The target is a gamma-glutamylcyclotransferase family protein from Diptera.

Target sequence: MLRMSARVFVYGTLKSGEPNHHWLTKKENGHARFLGRGTTAVKFPLVVGTRYNIPFLLARPGDGNNIHGEIYEVDEAMFSKLDQLEDYPNYYDREEQTIRTETDGTMQCWLYLIRNFPEKMLSKPQLSSYHNTPDQPYSENYADSRPEDLVEDD

Starting binder sequence: NDDKYEVYASVSKVIMPDENGNMRKYYIFEVTVYDAKTDELLAMVELHMYRDKKTGEVVSKIKGMNTKIPKKEVYDILDKYAEELSKYVQ

Here is the predicted structure of the unmutated complex.
């Protein structure tokens, strides 16, 4: 009857209308329920890698922008699936961050970010909001790529 | 009402000053209430709990509520699960 959940803030390809949103809607993955839109209270660099056009949130709090995204309530199964998708804790890490909501003040939400990244990523255009675009389309073709190859063209 | 609603709660621990400026550990619950048949989001409640050092009792305070159902019904749900939620408070 009462079940414990987690809140996850998604800012990239998992957002509504973005290429990986379907992971949140697949019932075999568990349950995810949209709670609303929000913005990170702390600033972060959000950049797009050029090889596969993957959005990356960089763990440099205080730099970049307040990041726009969406808040989902997820059950344990879905949270575990998201950890798998992000290769937590090996590639992405996660931490709780304060999200300012459009209607309800603030919420504490989990978000995924990269702590270990090539310093030159900070030189890429820093966004406040990610959207997949036709001129730099997100690509899923990184399955066998090394982590350092995900962020740059060679 | 067990079959009427699905109730979820997430919990976060935060250290912040109380009304007298003394640092205290709070357990912040975000409680969400869904219609069990339609999965419609019916209510969201921010509930703060802490353990009173002097009495040993868990104190709870509602800090926010957004609801499509009567507030009394939300209060009844919170009362129903109060003991279960208090188990997360140290």
């Amino acid at each position: 009857m009462l079940r414990m959940s987690a809140r996850v803030f998604v800012y990239g390809t998992l957002k509504s209308g973005e290429p990986n949103h379907h992971w949140l809607t697949k019932k075999e993955n568990g349950h995810a329920r949209f709670l609303g839109r929000g913005t990170t209270a702390v600033k972060f660099p959000l950049v797009v890698g050029t090889r596969y056009n993957i959005p990356f949130l960089l763990a440099r709090p205080g730099d970049g922008n307040n990041i726009h995204g969406e808040i989902y309530e997820v059950d344990e199964a879905m949270f575990s699936k998201l950890d798998q998708l992000e290769d937590y804790p090996n590639y992405y890490d996660r931490e709780e961050q304060t999200i300012r909501t459009e209607t309800d003040g603030t919420m504490q939400c989990w978000l995924y970010l990269i702590r270990n990244f090539p310093e030159k990523m900070l030189s890429k255009p820093q966004l406040s909001s990610y959207h997949n675009t036709p001129d730099q389309p997100y690509s899923e073709n990184y399955a066998d790529s090394r982590p350092e190859d995900l962020v740059e063209d060679d | 009402n067990d079959d009427k609603y699905e109730v979820y709660a997430s919990v976060s621990k935060v250290i912040m000053p109380d009304e007298n400026g003394n640092m205290r550990k709070y357990y912040i619950f975000e409680v969400t209430v869904y219609d069990a048949k339609t999965d419609e989001l019916l209510a969201m409640v921010e509930l703060h709990m802490y353990r009173d050092k002097k009495t040993g009792e868990v104190v709870s305070k509602i800090k926010g509520m957004n609801t499509k159902i009567p507030k009394k019904e939300v209060y009844d749900i919170l009362d129903k699960y109060a003991e279960e939620l208090s188990k997360y408070v140290q």

All structures and effects described here are computed, and none comes from measurement.

## Mutant 1: E30A

In the starting design, the first template, E30 on binder strand 2 forms a salt bridge with target R7. Substituting alanine is predicted to improve binding greatly. A30 still touches R7, but the salt bridge is gone, and binder V11 loses its contact with target M4. These contacts do not explain the gain. The mutant becomes the template.

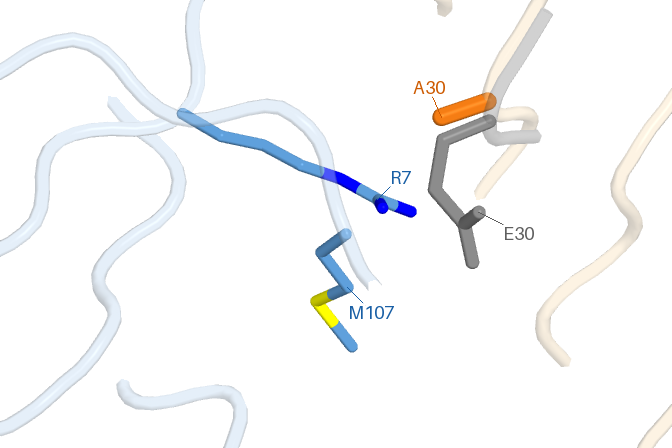
E30A beside target R7 and M107, with the old side chain gray, the new one orange and target residues blue. Only one of the repeated predictions is pictured each time, with dashes for its possible hydrogen bonds; the description keeps to bonds found in a majority of the models.

## Mutant 2: A9R, V11A, L41F

On binder strand 1, A9 makes backbone hydrogen bonds with target R3 and S5 and rests against M4, which V11 grazes. Binder loop residue L41 brushes target L35. The combination is predicted to impair binding severely. R9 keeps the backbone bonds and reaches target L2, A11 grazes target E96, and F41 loses contact. Binder Y88 separates from M4, so a long, charged side chain may disturb this nonpolar patch, although A9R is not tested alone.

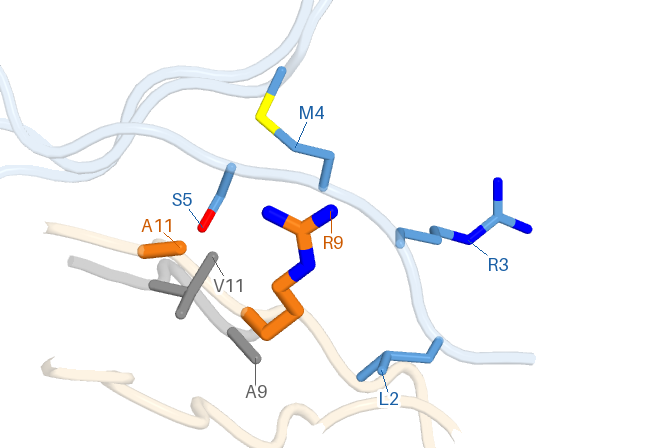
A9R and V11A with target L2, R3, M4 and S5.

## Mutant 3: N66R

N66, on binder strand 4, has no lasting contact with the target. Predicted binding is essentially unchanged with arginine, which only skims target T103, while binder Y8 loses target H31. The position appears peripheral, and the template is retained.

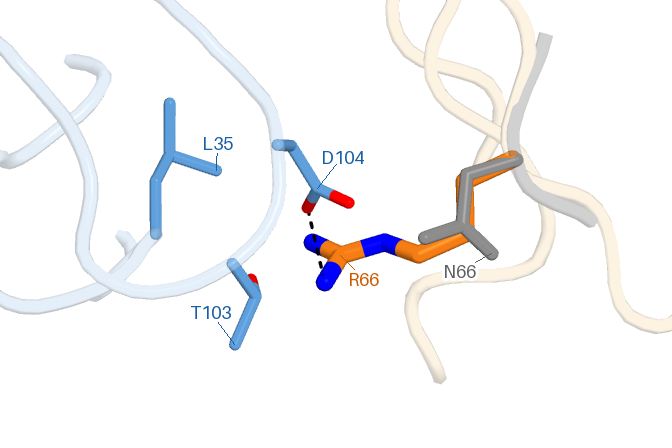
N66R near target L35, T103 and D104.

## Mutant 4: D3S, S10Q, T32V

Binder loop residue D3 makes no contact, S10 on strand 1 lightly touches target S5, A6 and R7, and T32 on strand 2 hydrogen-bonds to target E73. These substitutions are predicted to impair binding strongly. S3 remains unengaged, Q10 hydrogen-bonds to target E96 and the backbone of R7 and Q108, and V32 meets target L35. Valine lacks the hydroxyl that served E73, and the new contacts may not repay that loss, though no single cause is isolated.

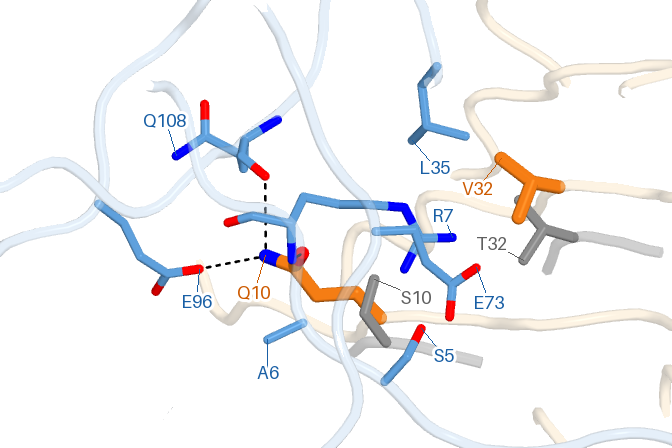
S10Q and T32V with target residues including R7, L35, E73, E96 and Q108.

## Mutant 5: A9M, S10E, Y81L

Binder A9 and S10 lie along target R3 to R7. Y81, on the binder helix, contacts target M1 and L2 and hydrogen-bonds to the M1 backbone. Together the substitutions are predicted to impair binding sharply. The complex cannot be modelled reliably, so new contacts are unknown. Crowding along strand 1 and loss of the tyrosine are both possible causes.

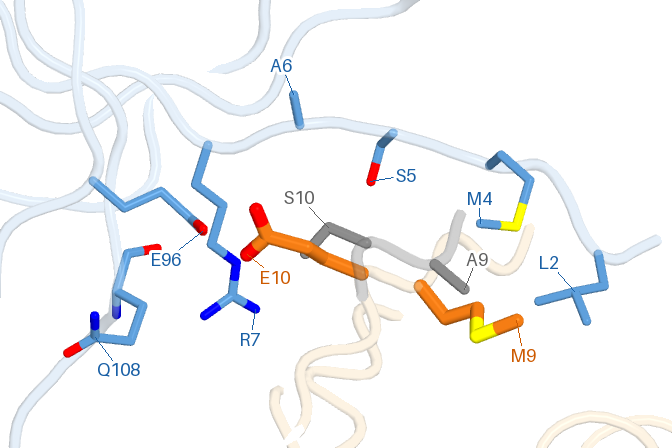
A9M and S10E with target residues including M4, A6, R7 and E96.

## Mutant 6: E6Y, Y8S, A9Q

On binder strand 1, E6 forms a salt bridge with target R33, Y8 lies against target R3, S5, H31 and E73, and A9 pairs with the target backbone. This mutant is predicted to impair binding by a wide margin. Y6 contacts R3 instead of R33, S8 keeps R3 and hydrogen-bonds to E73, and Q9 retains the backbone pairing but contacts target L2 in place of M4. Losing the broad ring of Y8 may contribute, as may either other change.

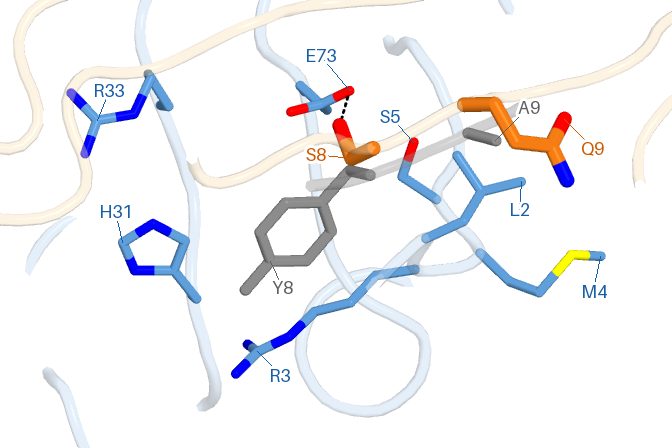
Y8S and A9Q with target L2, R3, M4, S5, H31, R33 and E73.

## Mutant 7: S12V, Y81W, L85V

S12 on binder strand 1 hydrogen-bonds to target E96. On the helix, Y81 engages target M1 and L2, and L85 rests on L2. The substitutions are predicted to impair binding. V12 touches target E96 and Q108 without the hydrogen bond, W81 keeps both neighbors but loses its bond to the M1 backbone, and V85 hardly reaches L2. Losing two hydroxyl groups and loosening the packing may jointly account for the decline.

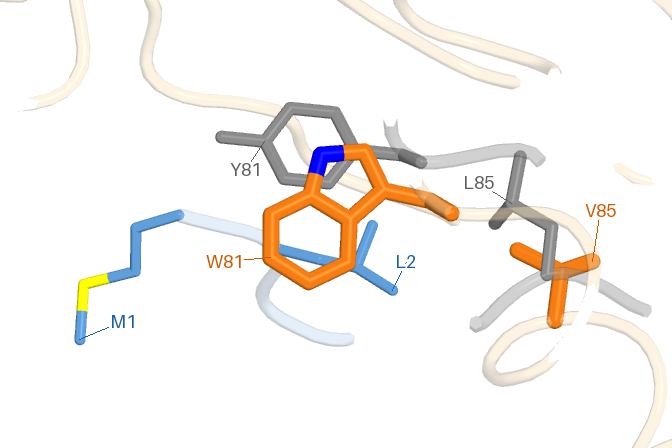
Y81W and L85V with target M1 and L2.

## Mutant 8: M44L

M44, on binder strand 3, lies against target M107. Leucine leaves predicted binding about the same. It touches M107 only lightly, while binder S10 settles against target A6. Either nonpolar side chain seems acceptable, and the template keeps methionine.

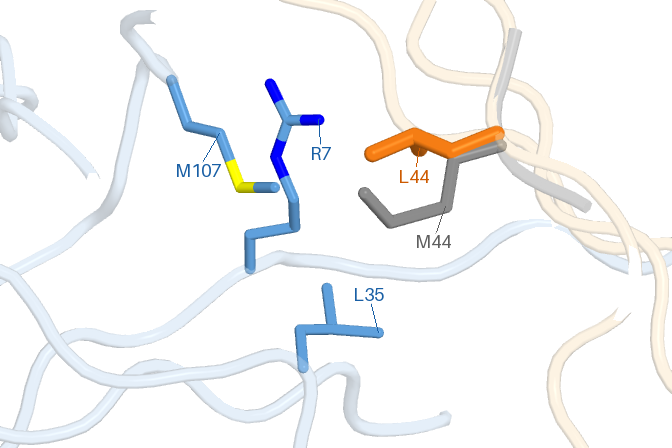
M44L with target R7, L35 and M107.

## Mutant 9: L85I

Binder helix residue L85 contacts target L2. No appreciable change in binding is predicted with isoleucine. Its contact with L2 is lighter, and binder Y8 shifts from target H31 to R33. Similar size and greasiness probably make the exchange tolerable, but it is not carried forward.

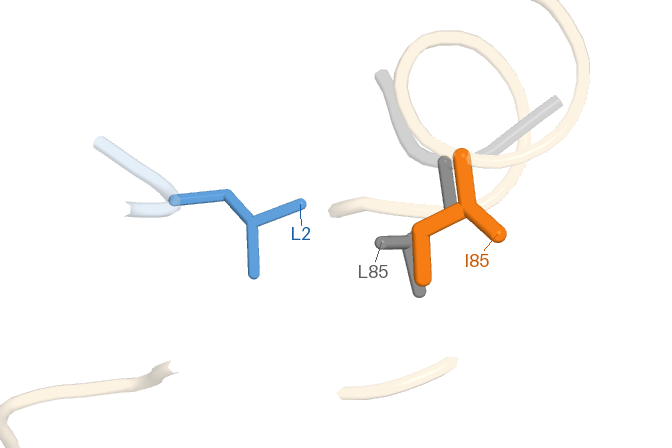
L85I beside target L2.

## Mutant 10: A30Y, H48R, K61E

Binder A30 touches target R7, whereas H48 on strand 3 and K61 on strand 4 make no contact. This set is predicted to improve binding. Y30 lies against target R7 and M107, with a backbone hydrogen bond involving R7 and another bond to the backbone of target Q108. Binder S10 also gains contact with target A6 and a hydrogen bond to R7. Tyrosine offers both a flat packing surface and a hydroxyl, which may suit this site, but R48 and E61 could act indirectly despite making no contact. All three enter the template.

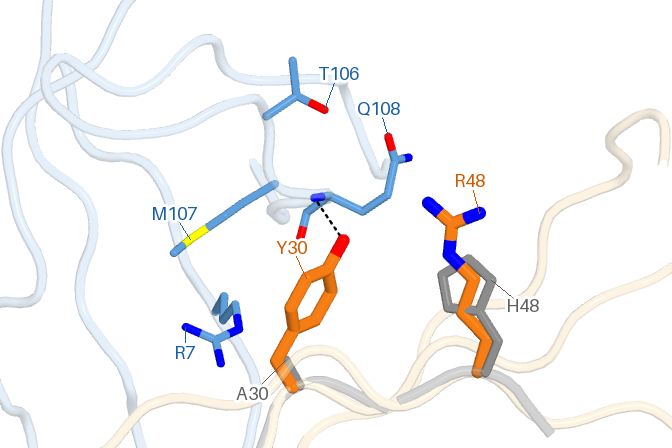
A30Y and H48R with target R7, T106, M107 and Q108.

## Mutant 11: G64S

G64, on binder strand 4, does not touch the target. The substitution is predicted to be neutral for binding and is not kept. Serine makes no contact either, consistent with a position outside the interface.

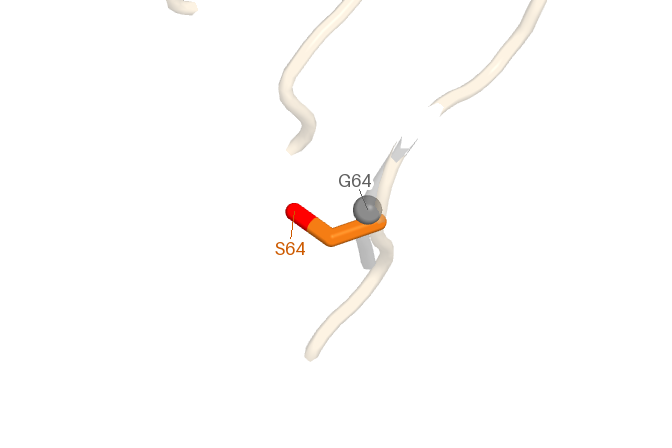
G64S, with no target residue close enough to be drawn.

## Mutant 12: E40F

Binder loop residue E40 has no persistent target partner. With phenylalanine, predicted binding stays level. The ring finds no partner either, so it presumably adds nothing to the interface, and the template keeps E40.

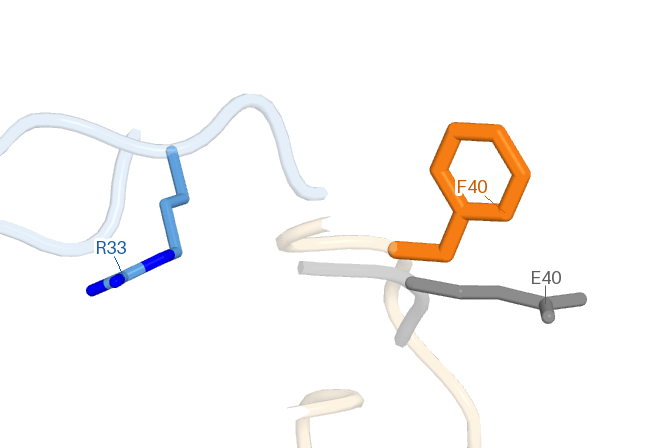
E40F near target R33.

## Mutant 13: T32Y

Binder T32 sits against target E73 and hydrogen-bonds to it. Tyrosine is predicted to impair binding drastically, and no trustworthy arrangement of the complex emerges. Because this substitution stands alone, it shows that position 32 is sensitive. The ring is probably too large to place its hydroxyl where threonine does.

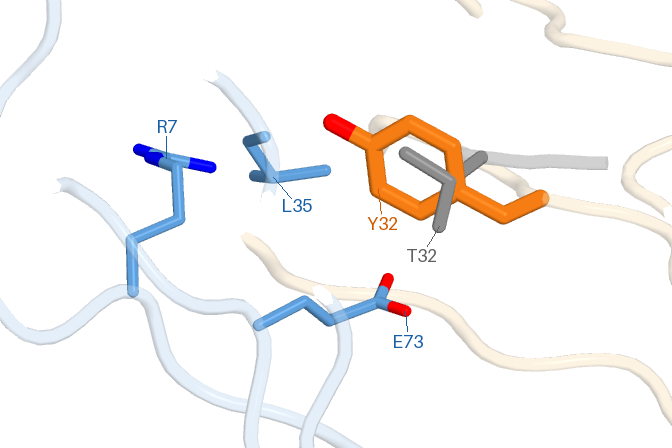
T32Y with target R7, L35 and E73.

## Mutant 14: D2F, S10E, Y81M

Binder loop residue D2 grazes target M1, S10 contacts target A6 and hydrogen-bonds to R7, and Y81 holds target M1 and L2. The mutant is predicted to impair binding heavily, and its placement on the target is too uncertain to assign contacts. Like mutant 5, it combines S10E with loss of Y81, so their effects cannot be separated. Glutamate at position 10 might be repelled by nearby target E96.

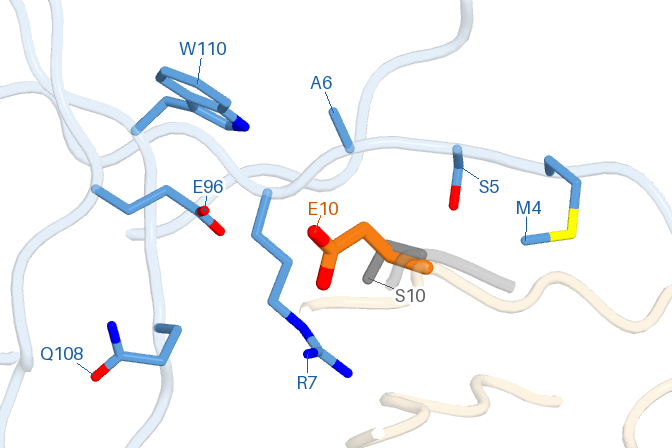
S10E with target residues including A6, R7, E96 and Q108.

## Mutant 15: Y30R, D35N, M44E

Binder Y30 engages target R7, M107 and Q108, D35 on strand 2 makes no contact, and M44 rests on target L35 and M107. These changes are predicted to impair binding profoundly. R30 brings a positive charge next to R7, N35 and E44 make no contact, and binder S12 loses target E96 and Q108. Charge repulsion and the loss of nonpolar packing are plausible contributors.

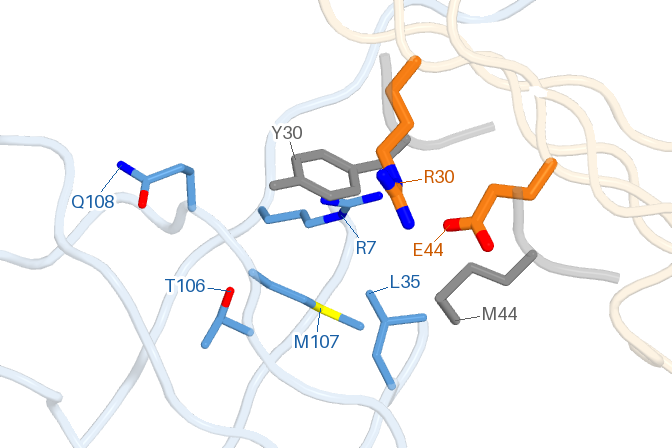
Y30R and M44E with target R7, L35, T106, M107 and Q108.

## Mutant 16: D39S

Binder loop residue D39 forms a salt bridge with target R33. Serine has little effect on predicted binding, although it only brushes R33. The salt bridge therefore appears dispensable, perhaps because water competes for the charges. The template is retained.

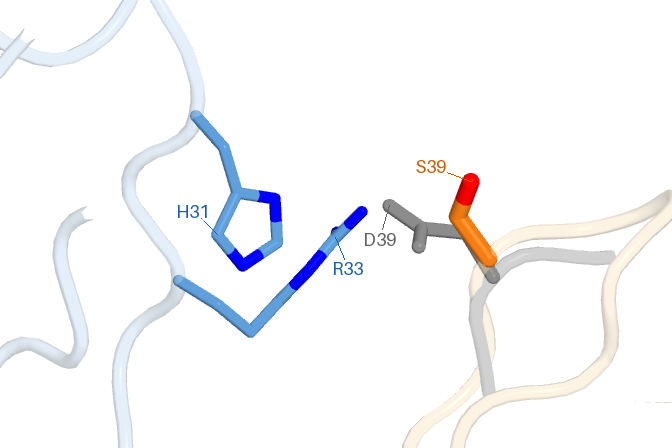
D39S with target H31 and R33.

## Final design and interface preferences

The best design is mutant 10, which differs from the start by E30Y, H48R and K61E and is predicted to bind far better.

Final binder sequence: NDDKYEVYASVSKVIMPDENGNMRKYYIFYVTVYDAKTDELLAMVELRMYRDKKTGEVVSEIKGMNTKIPKKEVYDILDKYAEELSKYVQ

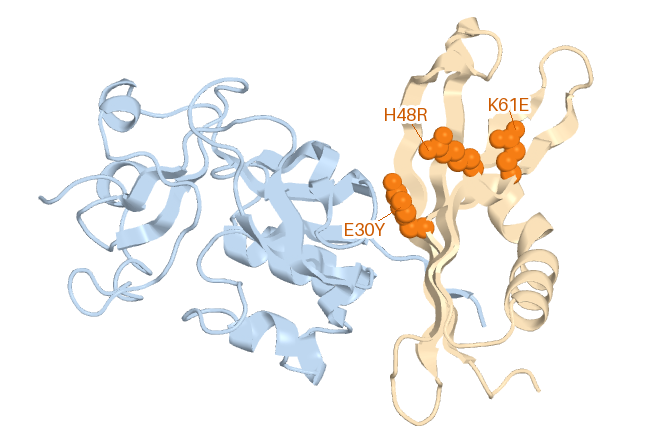
The whole final complex, with the target pale blue, the binder pale orange and side chains that differ from the start as orange spheres.

The predictions favor a binder strand that pairs, through V7 and A9, with the backbone of target R3 and S5. They favor keeping small residues at binder positions 9 and 10, the ring of Y8, and a hydroxyl at 12 for target E96. Binder Y81, L85 and Y88 supply aromatic and aliphatic cover for target M1, L2 and M4. Evidence for these preferences comes mostly from combined substitutions, and Y88 is never varied.

Facing target R7, the better designs have an uncharged residue at binder position 30, with tyrosine also reaching target M107 and Q108. Target E73 appears to suit the compact hydroxyl side chain of binder T32, supported by Y34, while target L35 and M107 suit a nonpolar residue at binder position 44.

The predictions argue against bulk at binder position 32 and, less directly, against long side chains at 9 and 10 or charge at 30 and 44. The substitutions tried at binder positions 39, 40, 64 and 66 offer no predicted gain.